The starting design is a nanobody modelled against a putative pyridoxamine 5'-phosphate oxidase domain-containing protein from Microlunatus, shown here possibly as a single domain.

Target sequence: MTAHDYWLAMSRGAKIVELDRAESLRLLAAKKVGRLAFVHDGAPTVMPMNFTLAGDRIVFRTLAHGSGARAVDNPVAFEVDDIDDFLEAGWSVVVNGTAELLTEEELNQLREHAPEPWAEGPRTLFIAIPMDQVSGRQLVPR

Starting nanobody: QVQLVETGGGLVQPGGSLRLSCTASGFSISIFAMTWYRQAPGKQRELVAVIMADGVEKNYTDSVRGRFTISRDNTKNMVYLQMNSLKPEDTAVYYCNVQGSSSWGQGTQVTVSS

The two are predicted to dock like this:
Amino acid sequence: MTAHDYWLAMSRGAKIVELDRAESLRLLAAKKVGRLAFVHDGAPTVMPMNFTLAGDRIVFRTLAHGSGARAVDNPVAFEVDDIDDFLEAGWSVVVNGTAELLTEEELNQLREHAPEPWAEGPRTLFIAIPMDQVSGRQLVPR
Amino acid sequence: QVQLVETGGGLVQPGGSLRLSCTASGFSISIFAMTWYRQAPGKQRELVAVIMADGVEKNYTDSVRGRFTISRDNTKNMVYLQMNSLKPEDTAVYYCNVQGSSSWGQGTQVTVSS
Repeated sequence: MTAHDYWLAMSRGAKIVELDRAESLRLLAAKKVGRLAFVHDGAPTVMPMNFTLAGDRIVFRTLAHGSGARAVDNPVAFEVDDIDDFLEAGWSVVVNGTAELLTEEELNQLREHAPEPWAEGPRTLFIAIPMDQVSGRQLVPR
Repeated sequence: QVQLVETGGGLVQPGGSLRLSCTASGFSISIFAMTWYRQAPGKQRELVAVIMADGVEKNYTDSVRGRFTISRDNTKNMVYLQMNSLKPEDTAVYYCNVQGSSSWGQGTQVTVSS
């Protein structure tokens, strides 16, 4: 068996399946960290972010002077995954939307209702992504 | 004090039913997605069910779909898990949580055994 034959055999064992919204939401709900993708200074940028699902949106925080603040009012993607390279199995969920600042009322609810205080410093922004466009993909062994 | 208290566990025969309750105090669950997890001895904690803040969008892990129902009552600050057609494999400590939180209650033991 050549190395080429080995690679073909390994790739034949898996299938990519689209997930519906309900399953994508379940998988998303099991994680605490995702990746924010946005355009900064004309280039695509990706940053890891802790998040929560609040008001049926993805909510995360960033520093007001940080590059993540540039996402406000712009199209973004938020990606969460769990991929096992050894098993060649896992899933990825992407949420596409326009990043929005939380309103003052929403901020107050978040501050008062979080079971642990979210760390806040001066000049922290809280940003939401509506979950109208959710896509999930699963790598399933045959 | 922020606290989640799970109740309603117990010993039940296979095929039986239990209803778990989760009471939140010190904060409101109303805007958060809420979850049930379970942990069997020697295993990692696993997500069982999730319900979004609106109470409409919800889902389950495959092994319990069709048997378990998650629900919430935001006015009472409570989350529920109705468990029907219980199997020995459902034996675990069950925990509710706010999605994304690392803060866990003591849980409630469910034991399914003949």

Residues are numbered sequentially along each chain, not by an antibody scheme. The nanobody's CDR1 lies against the target's Leu53 to Gly55 and Gln109 to Ala114. CDR2 and the nearby framework cover the helix running from Arg21 to Ala30 and reach Asp56, while CDR3 meets Lys31, Lys32, Thr52, Leu53, Pro115 and Glu116. Every structure and outcome here is computed, and none comes from an assay. Each variant is made from the template, the best design so far, and compared with it.

What does Val50Ile do in CDR2? The modelled interface deteriorates. Valine touches the target's Arg26 and Ala29, whereas isoleucine keeps only Ala29. The extra carbon may fit poorly against this helix, and valine stays.

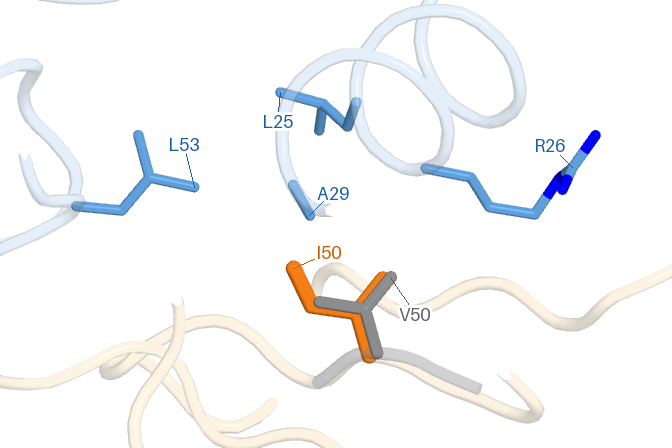
Val50Ile near the target's Leu25, Arg26, Ala29 and Leu53, with the old side chain in gray, the new in orange and target residues in blue. The close-ups each come from a single predicted structure, whose polar contacts are dashed; the text goes by what most predictions agree on, which may be fewer bonds.

How does Ser28His+Asn59Tyr, spanning CDR1 and CDR2, fare? This variant is predicted to bind worse and is set aside. His28 adds a backbone hydrogen bond with the target's His113. Tyr59 reaches the target's Leu25 but gives up asparagine's hydrogen bonds to Glu23 and the Ala22 backbone, and the binder's Val50 and Glu57 lose touch with Arg26 and Leu25, respectively. The ring may crowd the helix, although the two changes cannot be separated.

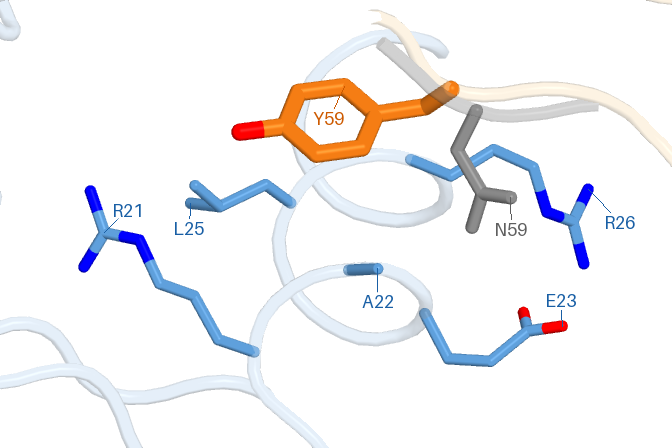
Asn59Tyr beside the target's Ala22, Glu23, Leu25 and Arg26.

What about Ala33Val in CDR1 with two CDR2 changes, giving Ala33Val+Ala53Ser+Glu57Arg? The modelled interface deteriorates sharply, with no reliable placement of the nanobody, so the template stands. There, the backbones of Ala33 and Ala53 hydrogen-bond to the target's Leu53 and Asp56, and Glu57 forms a salt bridge with Arg21. Arginine would turn that attraction into repulsion, a plausible cause, though either larger replacement for alanine could contribute.

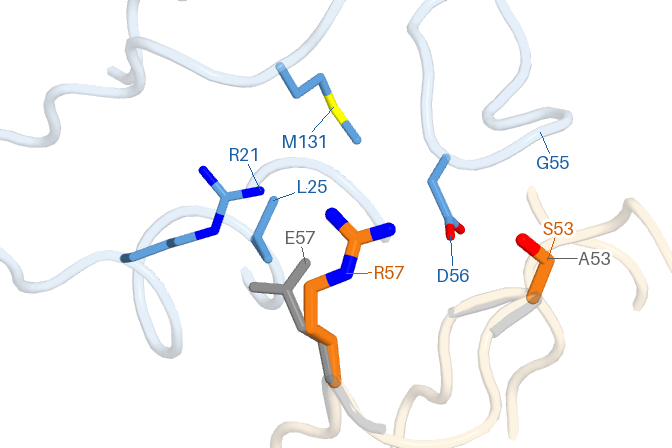
Glu57Arg and Ala53Ser laid onto the template's pose, near the target's Arg21, Leu25, Gly55 and Asp56.

Can CDR1 and CDR3 take Ile31Gln+Gln99Tyr? Predicted binding is far worse, and neither change is kept. The template's Ile31 rests against the target's Gln109 and Leu110, while Gln99 hydrogen-bonds to Thr52 and the backbones of Lys31 and Leu53. Tyrosine is unlikely to reproduce an amide's bonding, and glutamine is less hydrophobic than isoleucine, but without a trustworthy structure either could be responsible.

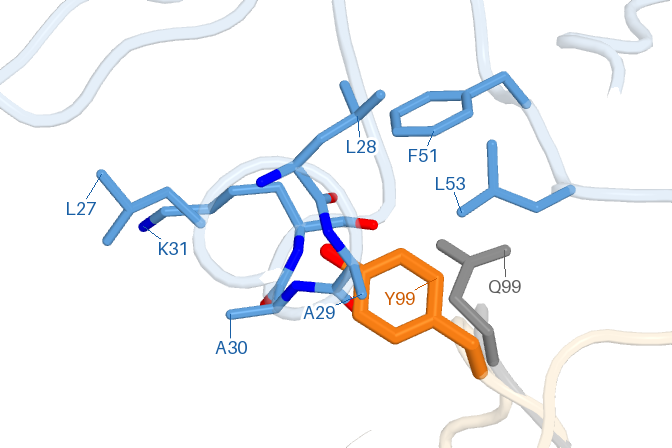
Gln99Tyr laid onto the template's pose, among the target's Leu28, Ala29, Lys31, Phe51 and Leu53.

What follows from Ser101Leu in CDR3? The modelled interface deteriorates greatly, leaving the binding position uncertain. Serine only grazes the target's Lys32, so the contacts do not explain the drop. The template is unchanged.

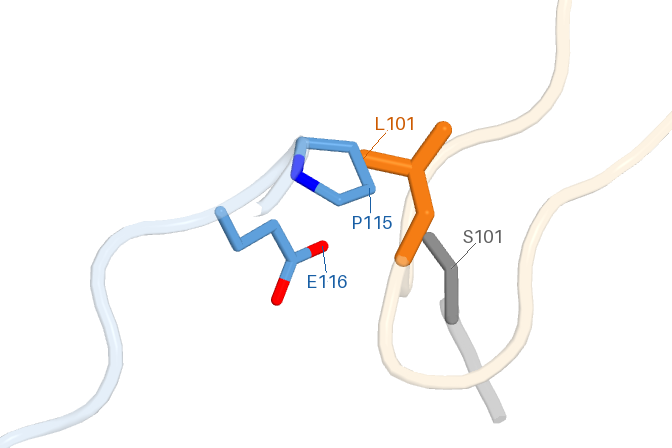
Ser101Leu laid onto the template's pose, beside the target's Pro115 and Glu116.

And Phe27Trp in CDR1? This too is predicted to bind far worse and is dropped. Phenylalanine lies against the target's His113, but the variant yields no dependable complex to show what the larger ring does.

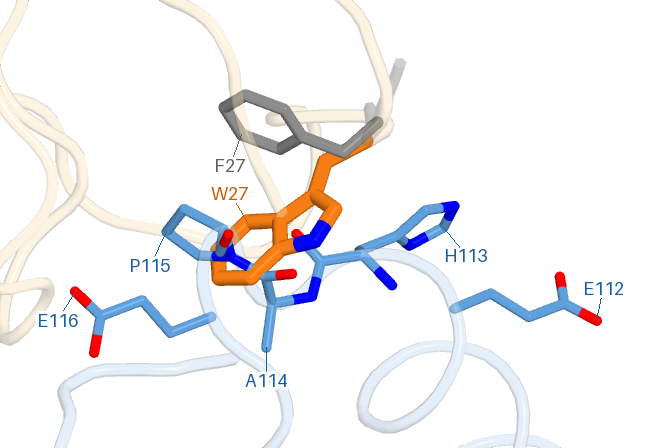
Phe27Trp laid onto the template's pose, along the target's Glu112 to Glu116.

What happens when both join a CDR2 change, as Phe27Trp+Asp54Ser+Ser101Leu? The modelled interface improves, and this becomes the template. Trp27 keeps the contact with the target's His113, Leu101 finds a nonpolar partner in Pro115, and the binder's Leu47 gains Ala29. Asp54 sat close to the target's Asp56, like charge against like; serine removes that repulsion and hydrogen-bonds to Asp56. This relief may be what lets the other two changes fit, but Ser54 is never tested alone. Changes that fail separately can still belong to a better combination.

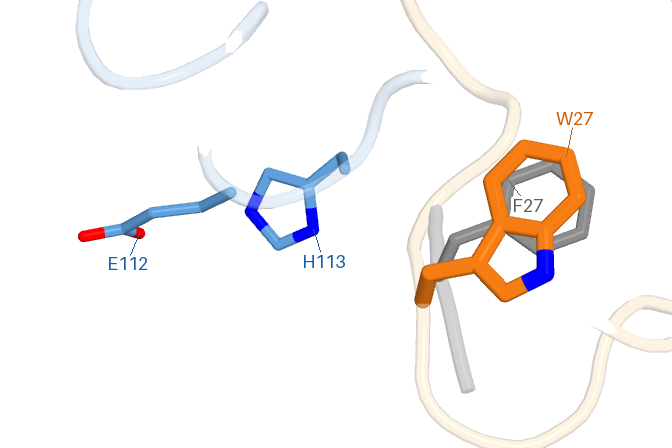
Phe27Trp beside the target's Glu112 and His113.

Does Lys58Thr matter in CDR2? The variant is predicted to bind worse, so lysine remains. Both side chains merely brush the target's Ala22, and the contacts offer no explanation.

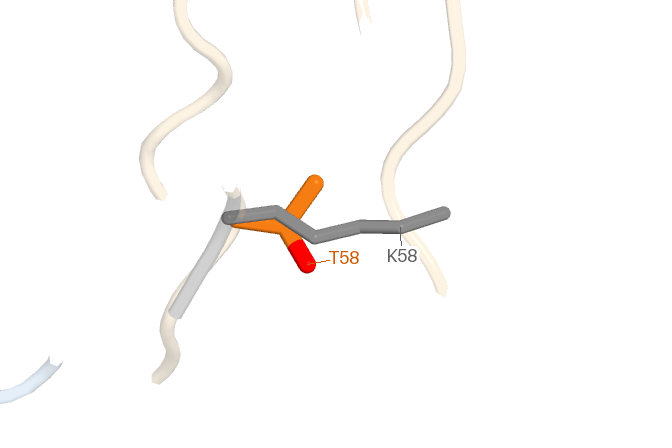
Lys58Thr, with no target residue close enough to be drawn.

How does Leu101Lys affect CDR3? The modelled interface deteriorates. Leucine sits against the target's Pro115, whereas lysine only skims it and Glu116, forming no salt bridge. The binder's Leu47 also loses Ala29 and Ala30. In this template, nonpolar contact seems more useful here than a positive charge, and leucine is retained.

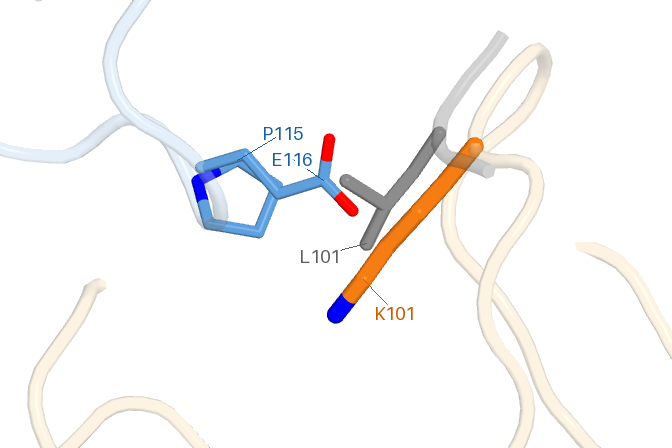
Leu101Lys next to the target's Pro115 and Glu116.

What comes of Ile31Phe in CDR1? It is predicted to bind better and is carried forward. Isoleucine in this template touches the target's Gln109 and makes a backbone hydrogen bond with Gly55. Phenylalanine keeps both and spreads across Ala54, Gly55, Glu106 and Leu110, while the binder's Met52 gains Leu25. The flat ring appears to fill the space between strand and helix more fully.

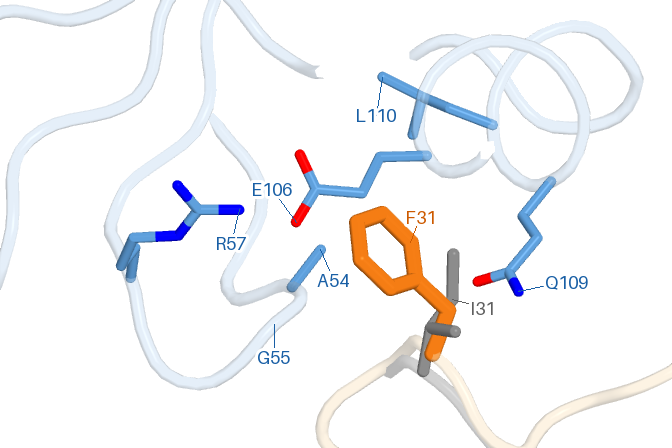
Ile31Phe among the target's Ala54, Gly55, Glu106, Gln109 and Leu110.

Where does Phe31Tyr+Gln99Val lead? The modelled interface deteriorates severely, with no credible docking, and the template holds. Tyrosine adds a hydroxyl to a well-surrounded ring, and valine lacks the amide with which Gln99 bonds to the target's backbone. Both variants that replace Gln99 fare very poorly, suggesting that it is an anchor, though both also alter the binder's position 31.

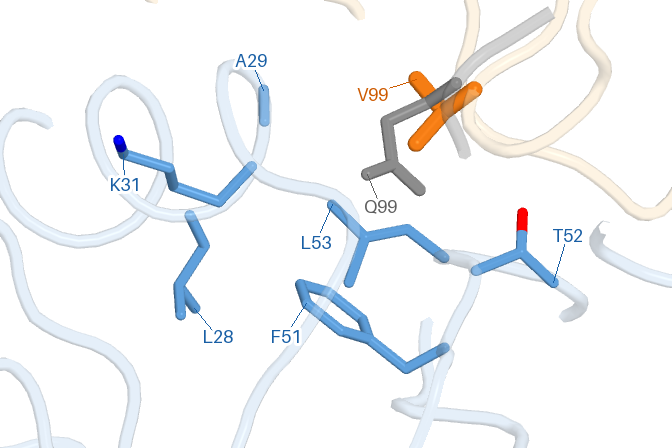
Gln99Val laid onto the template's pose, near the target's Ala29, Lys31, Thr52 and Leu53.

How does Phe31Trp compare? Predicted binding is worse, so phenylalanine stays. Tryptophan retains the old contacts, reaches the target's Leu102 and hydrogen-bonds to Gln109, and the binder's Ser28 and Phe32 gain contacts too. These additions do not explain the decline. The larger ring may fit with some strain.

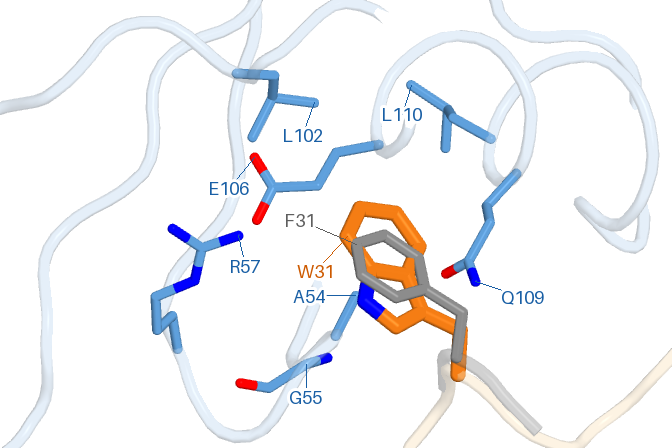
Phe31Trp among the target's Ala54, Gly55, Leu102, Glu106, Gln109 and Leu110.

What does Asn59Ser+Gly100Arg do across CDR2 and CDR3? The modelled interface improves, making this the new template. Ser59 keeps the hydrogen bond to the target's Ala22 backbone but loses the one to Glu23. Where glycine scarcely reached Lys32, Arg100 lies against Thr52, Pro115 and Trp118. The binder's Trp27 shifts from His113 to Ala114 and Ser28 gains a backbone hydrogen bond with His113, while Met52 loses Leu25 and Gln99 fits less closely against Leu53. Either change could account for the gain.

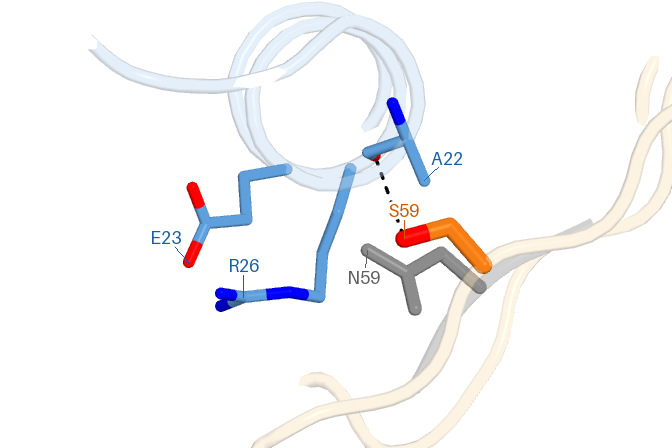
Asn59Ser beside the target's Ala22, Glu23 and Arg26.

What if Arg100Ser is made next? The modelled interface is essentially unchanged, and arginine is kept. Serine makes only glancing contact with the target's Thr52, Pro115 and Glu116, while the binder's Trp27 and Phe32 pick up His113. Arginine's length and charge therefore seem dispensable. The earlier gain may come from Ser59, or simply from replacing a flexible glycine.

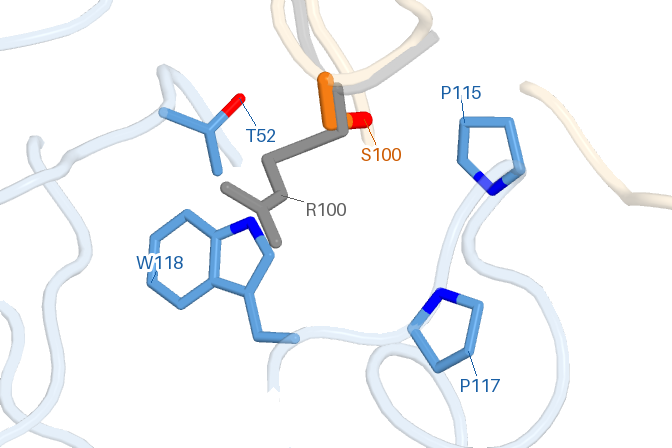
Arg100Ser near the target's Thr52, Pro115, Pro117 and Trp118.

How does CDR2 respond to Ser59Tyr? The variant is predicted to bind worse and is not kept. Tyrosine still touches the target's Ala22 and Arg26 but loses the hydrogen bond to the Ala22 backbone, and the binder's Glu57 loses Leu25. The earlier Tyr59 variant shares both losses, suggesting that a small polar side chain suits this spot.

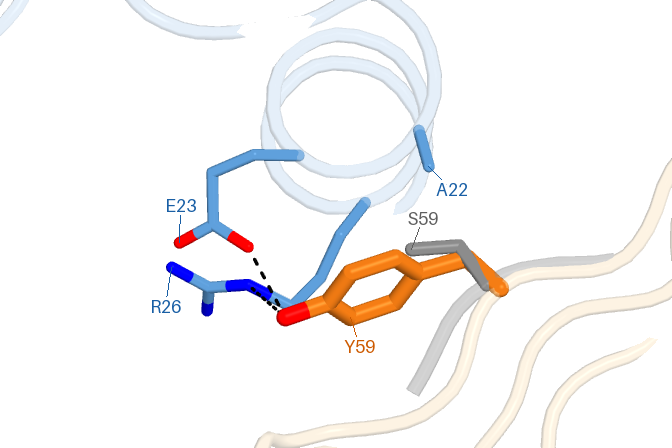
Ser59Tyr beside the target's Ala22, Glu23 and Arg26.

The best design overall carries Phe27Trp+Ile31Phe+Asp54Ser+Asn59Ser+Gly100Arg+Ser101Leu. It is predicted to bind far better than the start, with a confidently modelled interface.

Final nanobody: QVQLVETGGGLVQPGGSLRLSCTASGWSISFFAMTWYRQAPGKQRELVAVIMASGVEKSYTDSVRGRFTISRDNTKNMVYLQMNSLKPEDTAVYYCNVQRLSSWGQGTQVTVSS

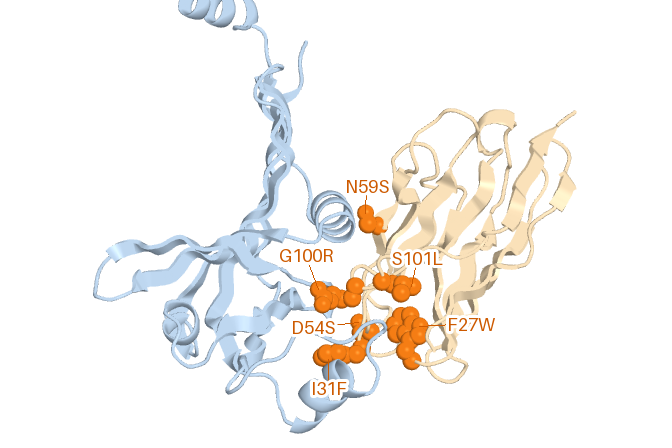
The final complex, with the target in pale blue, the binder in pale orange and the side chains that differ from the start as orange spheres.

The predictions favor a binder that holds the target's Thr52 to Asp56 stretch through hydrogen bonds, using the backbones of its own residues 31, 33 and 53 and the amide of Gln99. Beside the target's Asp56, they favor a neutral hydrogen-bonding residue such as Ser54, though that evidence comes from a combination. For the space bordered by the target's Ala54, Glu106, Gln109 and Leu110, phenylalanine at binder position 31 does better than isoleucine or tryptophan.

Along the target's Arg21 to Ala30 helix, the preferred binder has a compact Val50, a small polar residue at 59 and an acidic Glu57 facing Arg21, and it retains Lys58. Around the target's Pro115, it offers nonpolar Trp27 and Leu101, which succeed only in designs that also carry Ser54, while position 100 accepts arginine or serine. The predictions argue against isoleucine at binder position 50, tyrosine at 59 and lysine at 101 and, less certainly, against reversing the charge at 57 or replacing Gln99.